The binder covered a patch of a muconolactone isomerase domain-containing protein from Actinomycetota where a helical surface, rich in small side chains, lay beside a β-strand. Such a site offers both shallow packing surfaces and backbone groups available for hydrogen bonding.

Target sequence: MNSYMVVATFKDGVTQEEIRELIPAEQAQAKVLEEKGLLGVIKVAMPRRTVFIEAFAQDETDLASTIASLPLAKLWDLEFFATTPPAGTLPQ

Starting nanobody (VHH) sequence: QVQLQESGGGLVQAGGSLRLSCAASGSFLDSESVGWYRQAPGKQREFVAISHGYVTLKAGSVKGRFTISRDNAKNTVYLQMNSLEPEDTAVYYCNVGRKSESYWGQGTQVTVSA

A model of the two together, with the target as the first chain:
């Protein structure tokens, strides 16, 4: 299982109403994925219209499938980074 | 069975653009995912971009310089590459499908000169 940080930026022209309409379905799906161990921490930076999503997958194809299952994904421009823990955070 | 053929590679100067094409042959209905990978000499194959349904996901390393798209009527996937740099030099492969099977093309060479 590989770790990823997904950077999701809302597309130009997406309105607050469009986002609000999808929130109940988004929260339901995000909970399902979290319970499966496929999502971790999610942080929102709304002045920059950006959502940071920690995700876990076997490879990038599975990652894309997981993110695509989120209702908000159709409103996002998406990029990702493969991640590892910082070197200085290992137990002593 | 699906066969994939990449085209559009070649030699280009830094700052230039190329458009890669991946044509699928045979009977291939709506693939859940189509994507592009690349492999530079002496390096492991790395992910570039994937289209899954109406969602696209790209590696942060290409920083918005590359755009994946598809034309389902032509059964073709494209990778538009802009602002090319020498570090983008690699063989580019398309990949189609997922679940228990995936299909790879033979690759197309992209060489970016300073």
């Amino acid at each position: 299982m590989n770790s990823y940080m997904v950077v999701a930026t809302f597309k130009d022209g997406v309105t607050q109403e469009e986002i609000r309409e999808l929130i109940p379905a988004e929260q339901a799906q995000a909970k399902v994925l979290e319970e499966k161990g496929l999502l971790g921490v999610i942080k929102v930076a709304m002045p920059r219209r950006t959502v940071f999503i920690e995700a876990f997958a076997q490879d990038e194809t599975d990652l894309a499938s997981t993110i695509a299952s989120l209702p908000l994904a159709k409103l996002w421009d998406l990029e990702f980074f493969a991640t590892t823990p910082p070197a200085g955070t290992l137990p002593q | 069975q699906v066969q994939l053929q990449e085209s559009g590679g070649g030699l280009v100067q830094a700052g230039g653009s190329l458009r890669l094409s991946c044509a699928a042959s045979g009977s291939f209905l709506d693939s859940e995912s189509v994507g592009w990978y690349r492999q530079a000499p002496g390096k492991q194959r790395e992910f570039v971009a994937i289209s899954h349904g109406y969602v696209t996901l790209k590696a942060g390393s290409v920083k918005g310089r590359f755009t994946i798209s598809r034309d389902n009527a032509k059964n073709t996937v494209y990778l538009q590459m802009n602002s090319l740099e020498p570090e983008d030099t690699a063989v580019y492969y398309c990949n189609v499908g997922r679940k228990s099977e995936s299909y790879w093309g033979q690759g197309t060479q992209v060489t970016v000169s300073a």

All structures and binding changes described here were predicted, not measured. Numbering runs sequentially along each chain and follows no antibody scheme.

At the start, the nanobody relied mostly on its second binding loop, CDR2. Its I50, H52, Y54 and V55 lay along the target's helical surface, while its L57 bridged helix and strand. Binder K58 and framework G60 paired with the strand's backbone, and framework F47 rested against target E60 and F80. This design was the first lead.

## Variant 1: H52L/V55F/K58V

Judged against the starting design, the H52L/V55F/K58V variant's predicted hold on the target was looser. In CDR2, H52 had touched target A64, S65 and A68, V55 had met target A68 and A73, and K58 had made backbone hydrogen bonds with target L78 and F80. The variant could not be placed reliably, so crowding by phenylalanine was only one possible cause. The mutations were dropped.

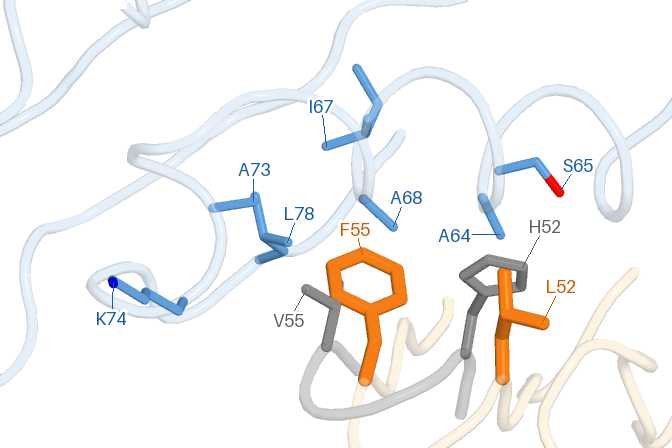
Binder V55F and H52L are shown near target A64, S65, A68 and A73, with old side chains gray, new ones orange and target residues blue. Each close-up shows one of several predicted models, with close polar atoms joined by dashes; the description keeps to bonds found in a majority of the models.

## Variant 2: K58R

The K58R variant was predicted to bind about as well as the current lead. Arginine kept the positive charge and the backbone bonds to target L78 and F80, although binder A59 lost its packing against target F80. Backbone pairing needs no particular side chain, which may explain the tolerance. The lead was unchanged.

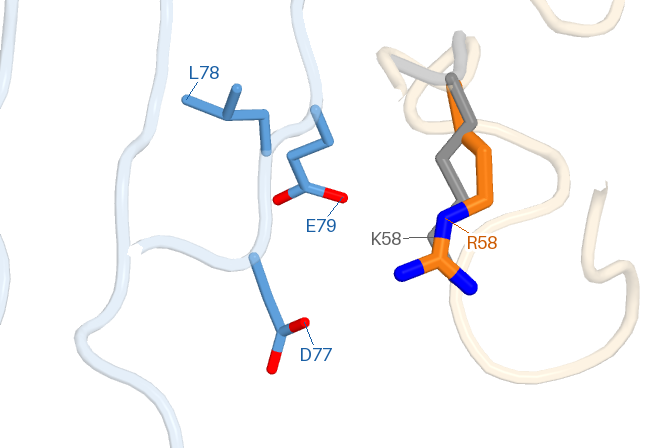
Binder K58R is shown beside target D77, L78 and E79.

## Variant 3: I50Y/V55L/L57H

The binder was altered by I50Y/V55L/L57H, and its modelled grip loosened. Binder I50 had packed against target T61 and A64, V55 against target A68 and A73, and L57 among target L63, A64, L78, E79 and F80. No dependable pose emerged. Polar histidine may have suited that largely hydrophobic cleft poorly, but either of the other mutations could have contributed. None was kept.

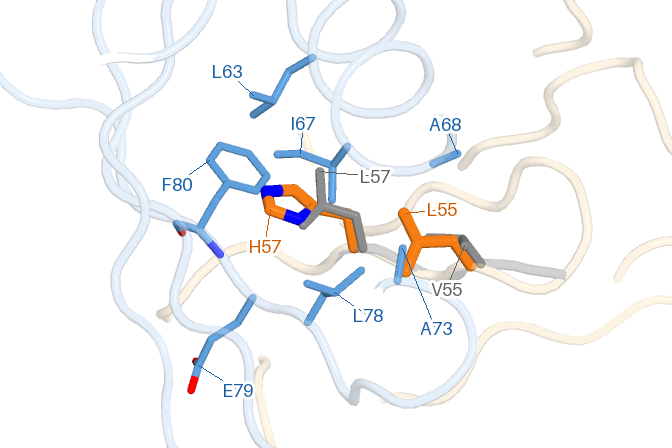
Binder L57H and V55L are shown near target L63, A68, A73, L78 and F80, with the variant laid onto the earlier design's pose.

## Variant 4: I50L

I50L was expected to leave binding about as it was. Leucine matches isoleucine in size and hydrophobicity, so it might have covered target T61 and A64 similarly, but its placement was too uncertain to tell. The current lead retained I50.

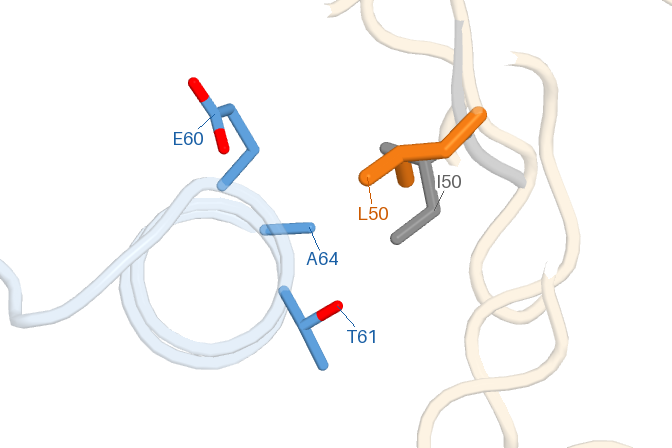
Binder I50L is shown with target E60, T61 and A64.

## Variant 5: L57N

Compared with the current lead, the L57N variant had a looser predicted hold. Its new contacts could not be established, but this single mutation isolated binder position 57. Replacing leucine with a polar amide probably sacrificed hydrophobic packing between the target's helix and strand. Leucine stayed.

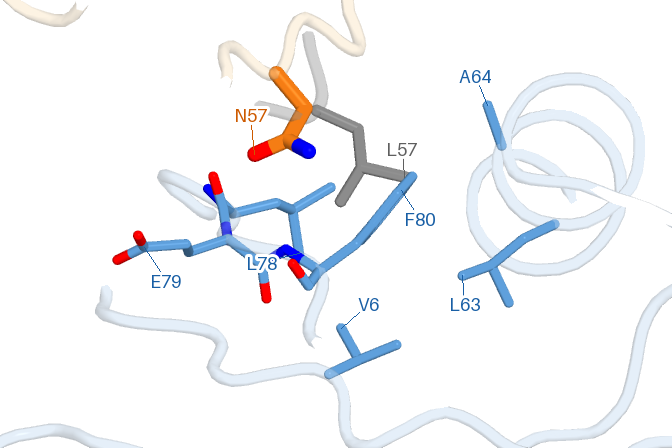
Binder L57N is shown among target V6, L63, A64, L78, E79 and F80.

## Variant 6: L57M/K58R/G97N

The L57M/K58R/G97N variant was predicted to bind better. Binder M57 kept leucine's contacts with target L63, A64, L78 and F80, and exchanged target E79 for I67, perhaps because its flexible chain fitted the cleft differently. In CDR3, G97 had made no steady contact, whereas N97 touched and hydrogen-bonded to target T61. Binder R58 preserved the strand pairing, while binder H52 and A59 lost their packing against target A68 and F80, respectively.

K58R alone had been neutral, which pointed toward M57, N97 or both. All three mutations entered the current lead.

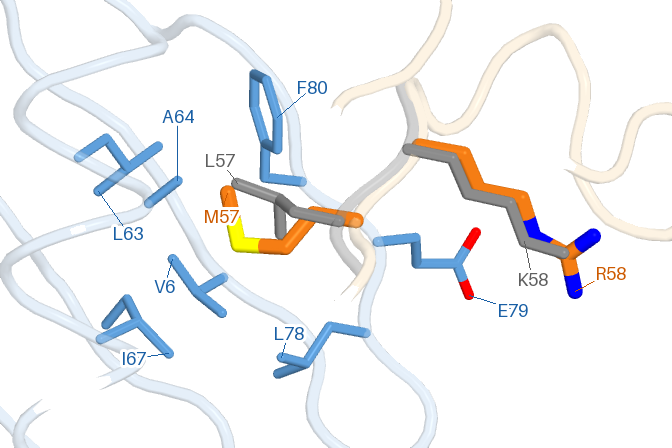
Binder L57M and K58R are shown with target L63, A64, I67, L78, E79 and F80.

## Variant 7: I50Y/N97T

Introducing I50Y/N97T loosened the binder's computed grip. Both original residues had touched target T61, and the variant had no trustworthy pose. Tyrosine may have been too bulky against the helix, or threonine too short to reproduce asparagine's hydrogen bond. The pair was set aside.

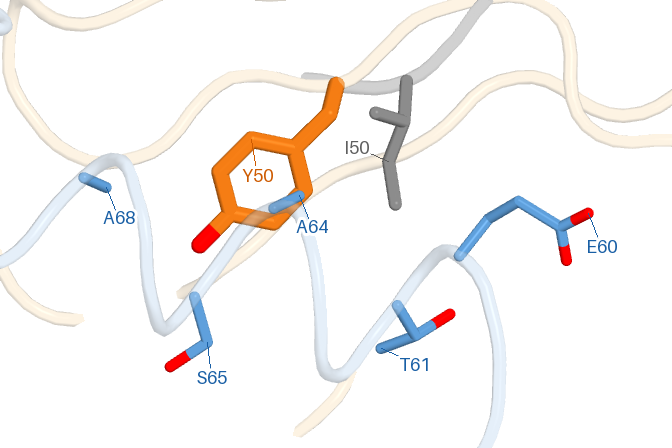
Binder I50Y is shown near target E60, T61, A64, S65 and A68.

## Variant 8: F28I/G53D/T56N

F28I/G53D/T56N was expected to improve binding. Neither position 28 in CDR1 nor position 53 in CDR2 made steady contact before or after, and binder residue 56 only grazed target L78 in both designs. Binder K63 even lost its salt bridge to target E79. The contacts did not explain the gain, but this variant became the current lead.

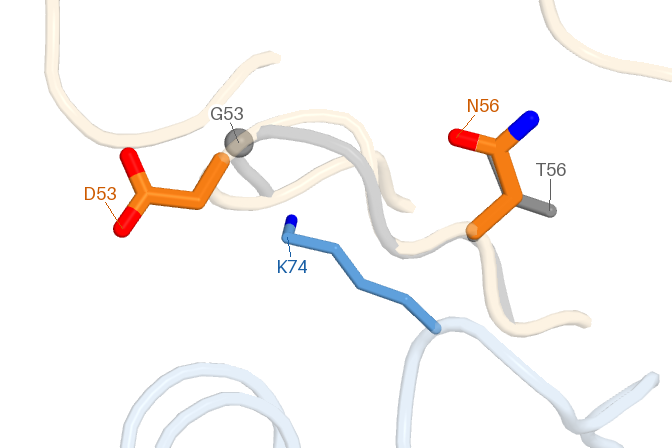
Binder T56N and G53D are shown with target K74.

## Variant 9: N56D

Judged against the current lead, the N56D variant's predicted hold was firmer. Aspartate, like asparagine, scarcely reached target L78, but the salt bridge between binder K63 and target E79 returned. Since the mutation added negative charge with little change in shape, it may have acted through electrostatics or loop positioning. D56 was carried forward.

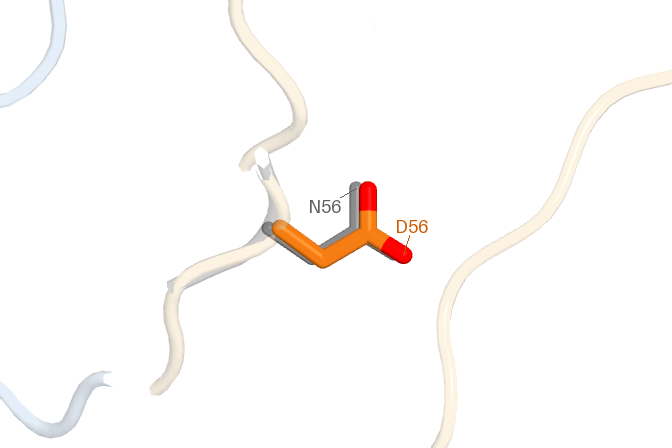
Binder N56D is shown with no target residue close enough to draw.

## Variant 10: D53Q/V55Y/M57I

The D53Q/V55Y/M57I variant bound far worse, according to the prediction. In the current lead, D53 now made a backbone hydrogen bond to target K74, V55 touched target A68, A73 and K74, and M57 lay among target A64, I67, A68, L78 and F80. The variant's own contacts were unresolved. A large ring at binder position 55 or branching at 57 could have disrupted the fit, as could losing aspartate at 53. All three mutations were discarded.

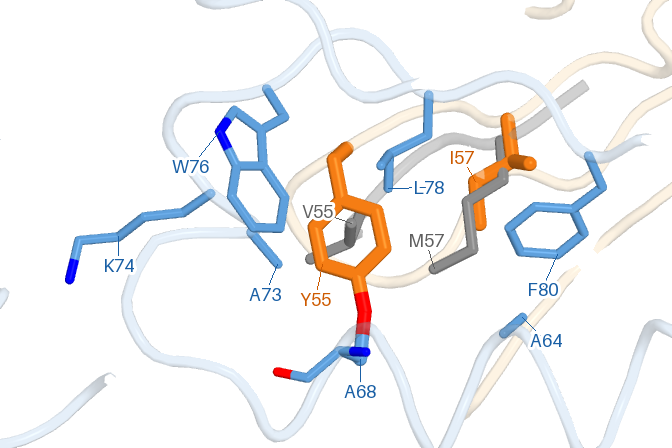
Binder M57I and V55Y are shown near target A64, A68, A73, K74, L78 and F80.

## Variant 11: M57F/A59W

The binder was altered by M57F/A59W, and its predicted grip loosened greatly. Binder M57 had occupied the cleft, while A59 had only brushed target F80. Rigid aromatic rings may have needed more room than these sites offered, although no reliable pose supported that inference. The current lead stood.

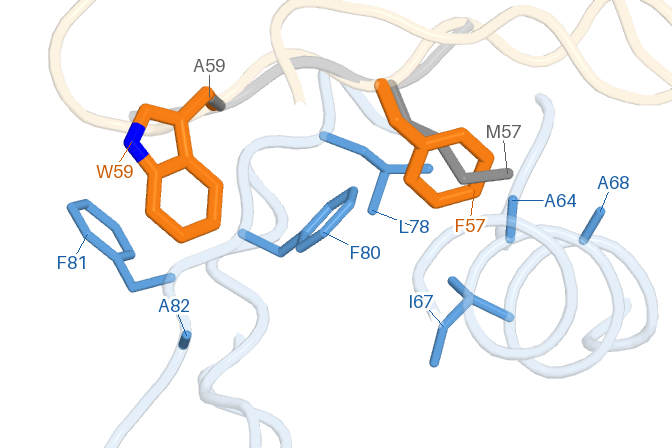
Binder M57F and A59W are shown with target A64, I67, L78, F80 and F81.

## Variant 12: D56V

D56V was expected to weaken binding sharply. Valine made the same marginal contact with target L78, but the backbone bond between binder D53 and target K74 disappeared, and binder M57 traded target A68 for L63. These shifts suggested that aspartate helped organize CDR2, showing how a residue can matter with little direct contact. D56 was retained.

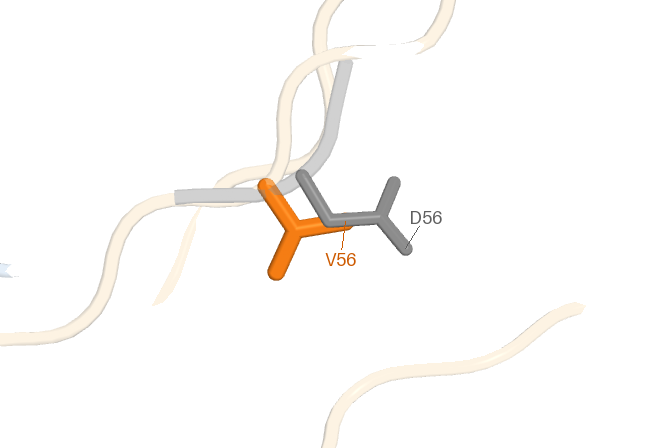
Binder D56V is shown without target residues, as none lay near enough.

## Variant 13: D53G

Beside the current lead, the D53G variant had a looser computed hold. Restoring glycine removed the backbone hydrogen bond to target K74 and left no steady contact. Aspartate may have restrained the loop better than flexible glycine, or complemented the lysine's positive charge. This reversion isolated a contribution from D53, which stayed.

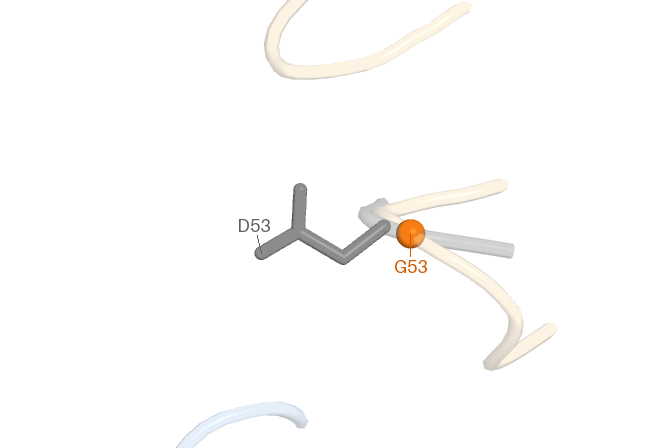
Binder D53G is shown with no target residue within drawing range.

## Variant 14: I50V/A59G/N97L

The I50V/A59G/N97L variant was predicted to bind much worse. The shorter V50 kept target A64 but lost T61, while binder L97 gave up asparagine's hydrogen bond and only skimmed that same threonine. Binder residue 59 remained marginal at target F80. Reduced contact with target T61 was a plausible cause, though added flexibility from glycine could also have mattered. The lead did not change.

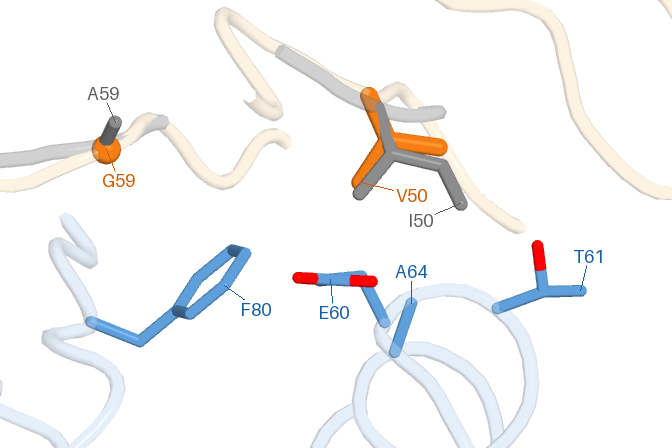
Binder I50V and A59G are shown with target E60, T61, A64 and F80.

## Variant 15: D56W/A59V/N97A

With D56W/A59V/N97A, the binder's modelled grip became far looser. Binder A97 could not keep the hydrogen bond to target T61. Despite their bulk, binder W56 and V59 still only brushed target L78 and F80, respectively. As with D56V, binder D53 lost its bond to target K74 and binder M57 shifted from target A68 to L63, hinting that losing D56 contributed again. Nothing was carried forward.

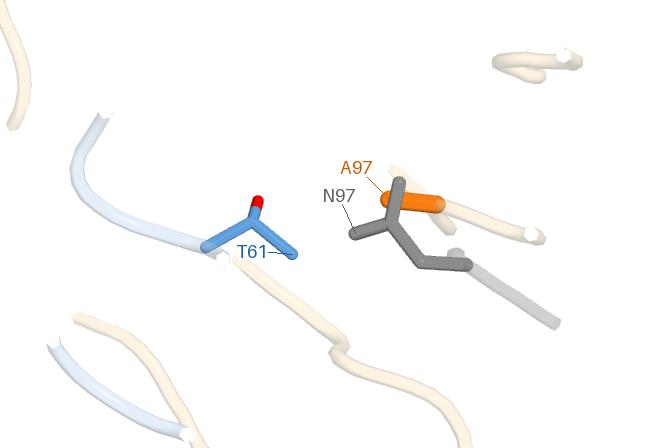
Binder N97A is shown beside target T61.

## Variant 16: H52R/Y54G

H52R/Y54G was expected to improve binding. In CDR2, R52 retained histidine's contacts with target S65 and A68 but not A64. Binder Y54 no longer had a steady partner in the current lead, and G54 lightly touched target K74. Binder M57 also lost contact with target A68. The contacts offered no clear explanation, although glycine might have eased the loop's turn. Both mutations joined the current lead.

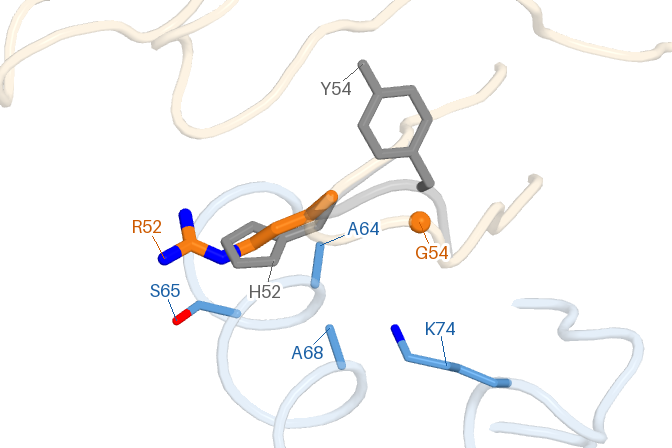
Binder H52R and Y54G are shown with target A64, S65, A68 and K74.

## Variant 17: D53G/D56N/E101V

Judged against the current lead, the D53G/D56N/E101V variant's predicted hold was far looser. Binder G53 lost the backbone bond to target K74, residue 56 still grazed target L78, and CDR3 residue 101 had no steady contact in either form. Elsewhere, binder R52 lost target A68, binder M57 gained target L63, and binder R58 formed a salt bridge with target E79. The new contacts apparently could not offset removing two aspartates that were each favored individually, while the effect of E101V remained unknown. The variant was dropped.

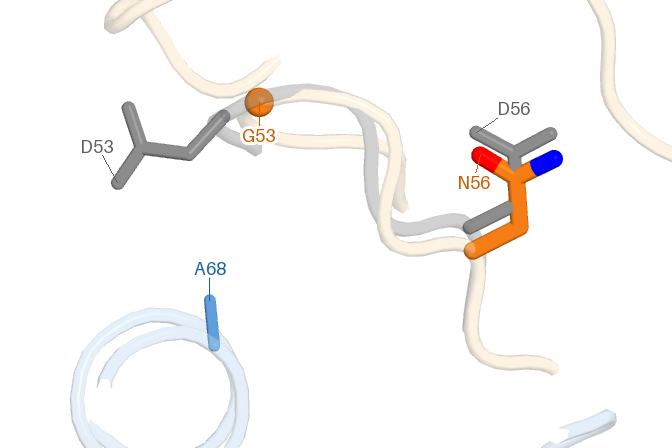
Binder D53G and D56N are shown with target A68.

## The resulting design

Variant 16 was the best overall and was predicted to bind far better than the start. It carried F28I/H52R/G53D/Y54G/T56D/L57M/K58R/G97N.

Final sequence: QVQLQESGGGLVQAGGSLRLSCAASGSILDSESVGWYRQAPGKQREFVAISRDGVDMRAGSVKGRFTISRDNAKNTVYLQMNSLEPEDTAVYYCNVNRKSESYWGQGTQVTVSA

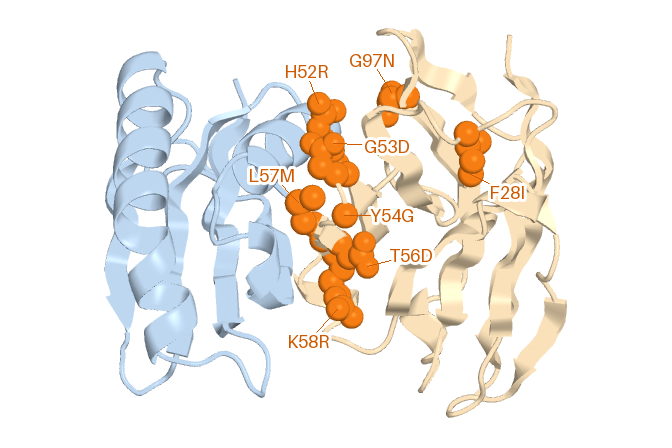
The whole final complex is shown with the target pale blue, the binder pale orange and side chains that differ from the start as orange spheres.

## What the predictions favored

The favored interface combined backbone pairing with closely fitted hydrophobic packing. Binder R58 and G60 paired with the target strand, and lysine served about equally at 58. Flexible, nonpolar M57 sat among target A64, I67, L78 and F80. Binder F47 covered target E60 and F80, while the aliphatic I50 and V55 lay on the helical surface, with leucine tolerated at 50.

Among the binder's polar residues, the clearest preferences were for aspartate at 53, beside target K74, and at 56, where the benefit seemed indirect. R52 and G54 were favored as a pair, and I28 was never tested alone. Asparagine at 97 looked worth keeping, though it was only changed alongside other residues and its bond to target T61 was not among the final steady contacts.

The predictions argued against a polar residue at binder position 57 and against replacing either aspartate. Aromatic residues at 50, 55, 57 or 59 also appeared only in variants with weaker predicted binding, although always in combination with other mutations.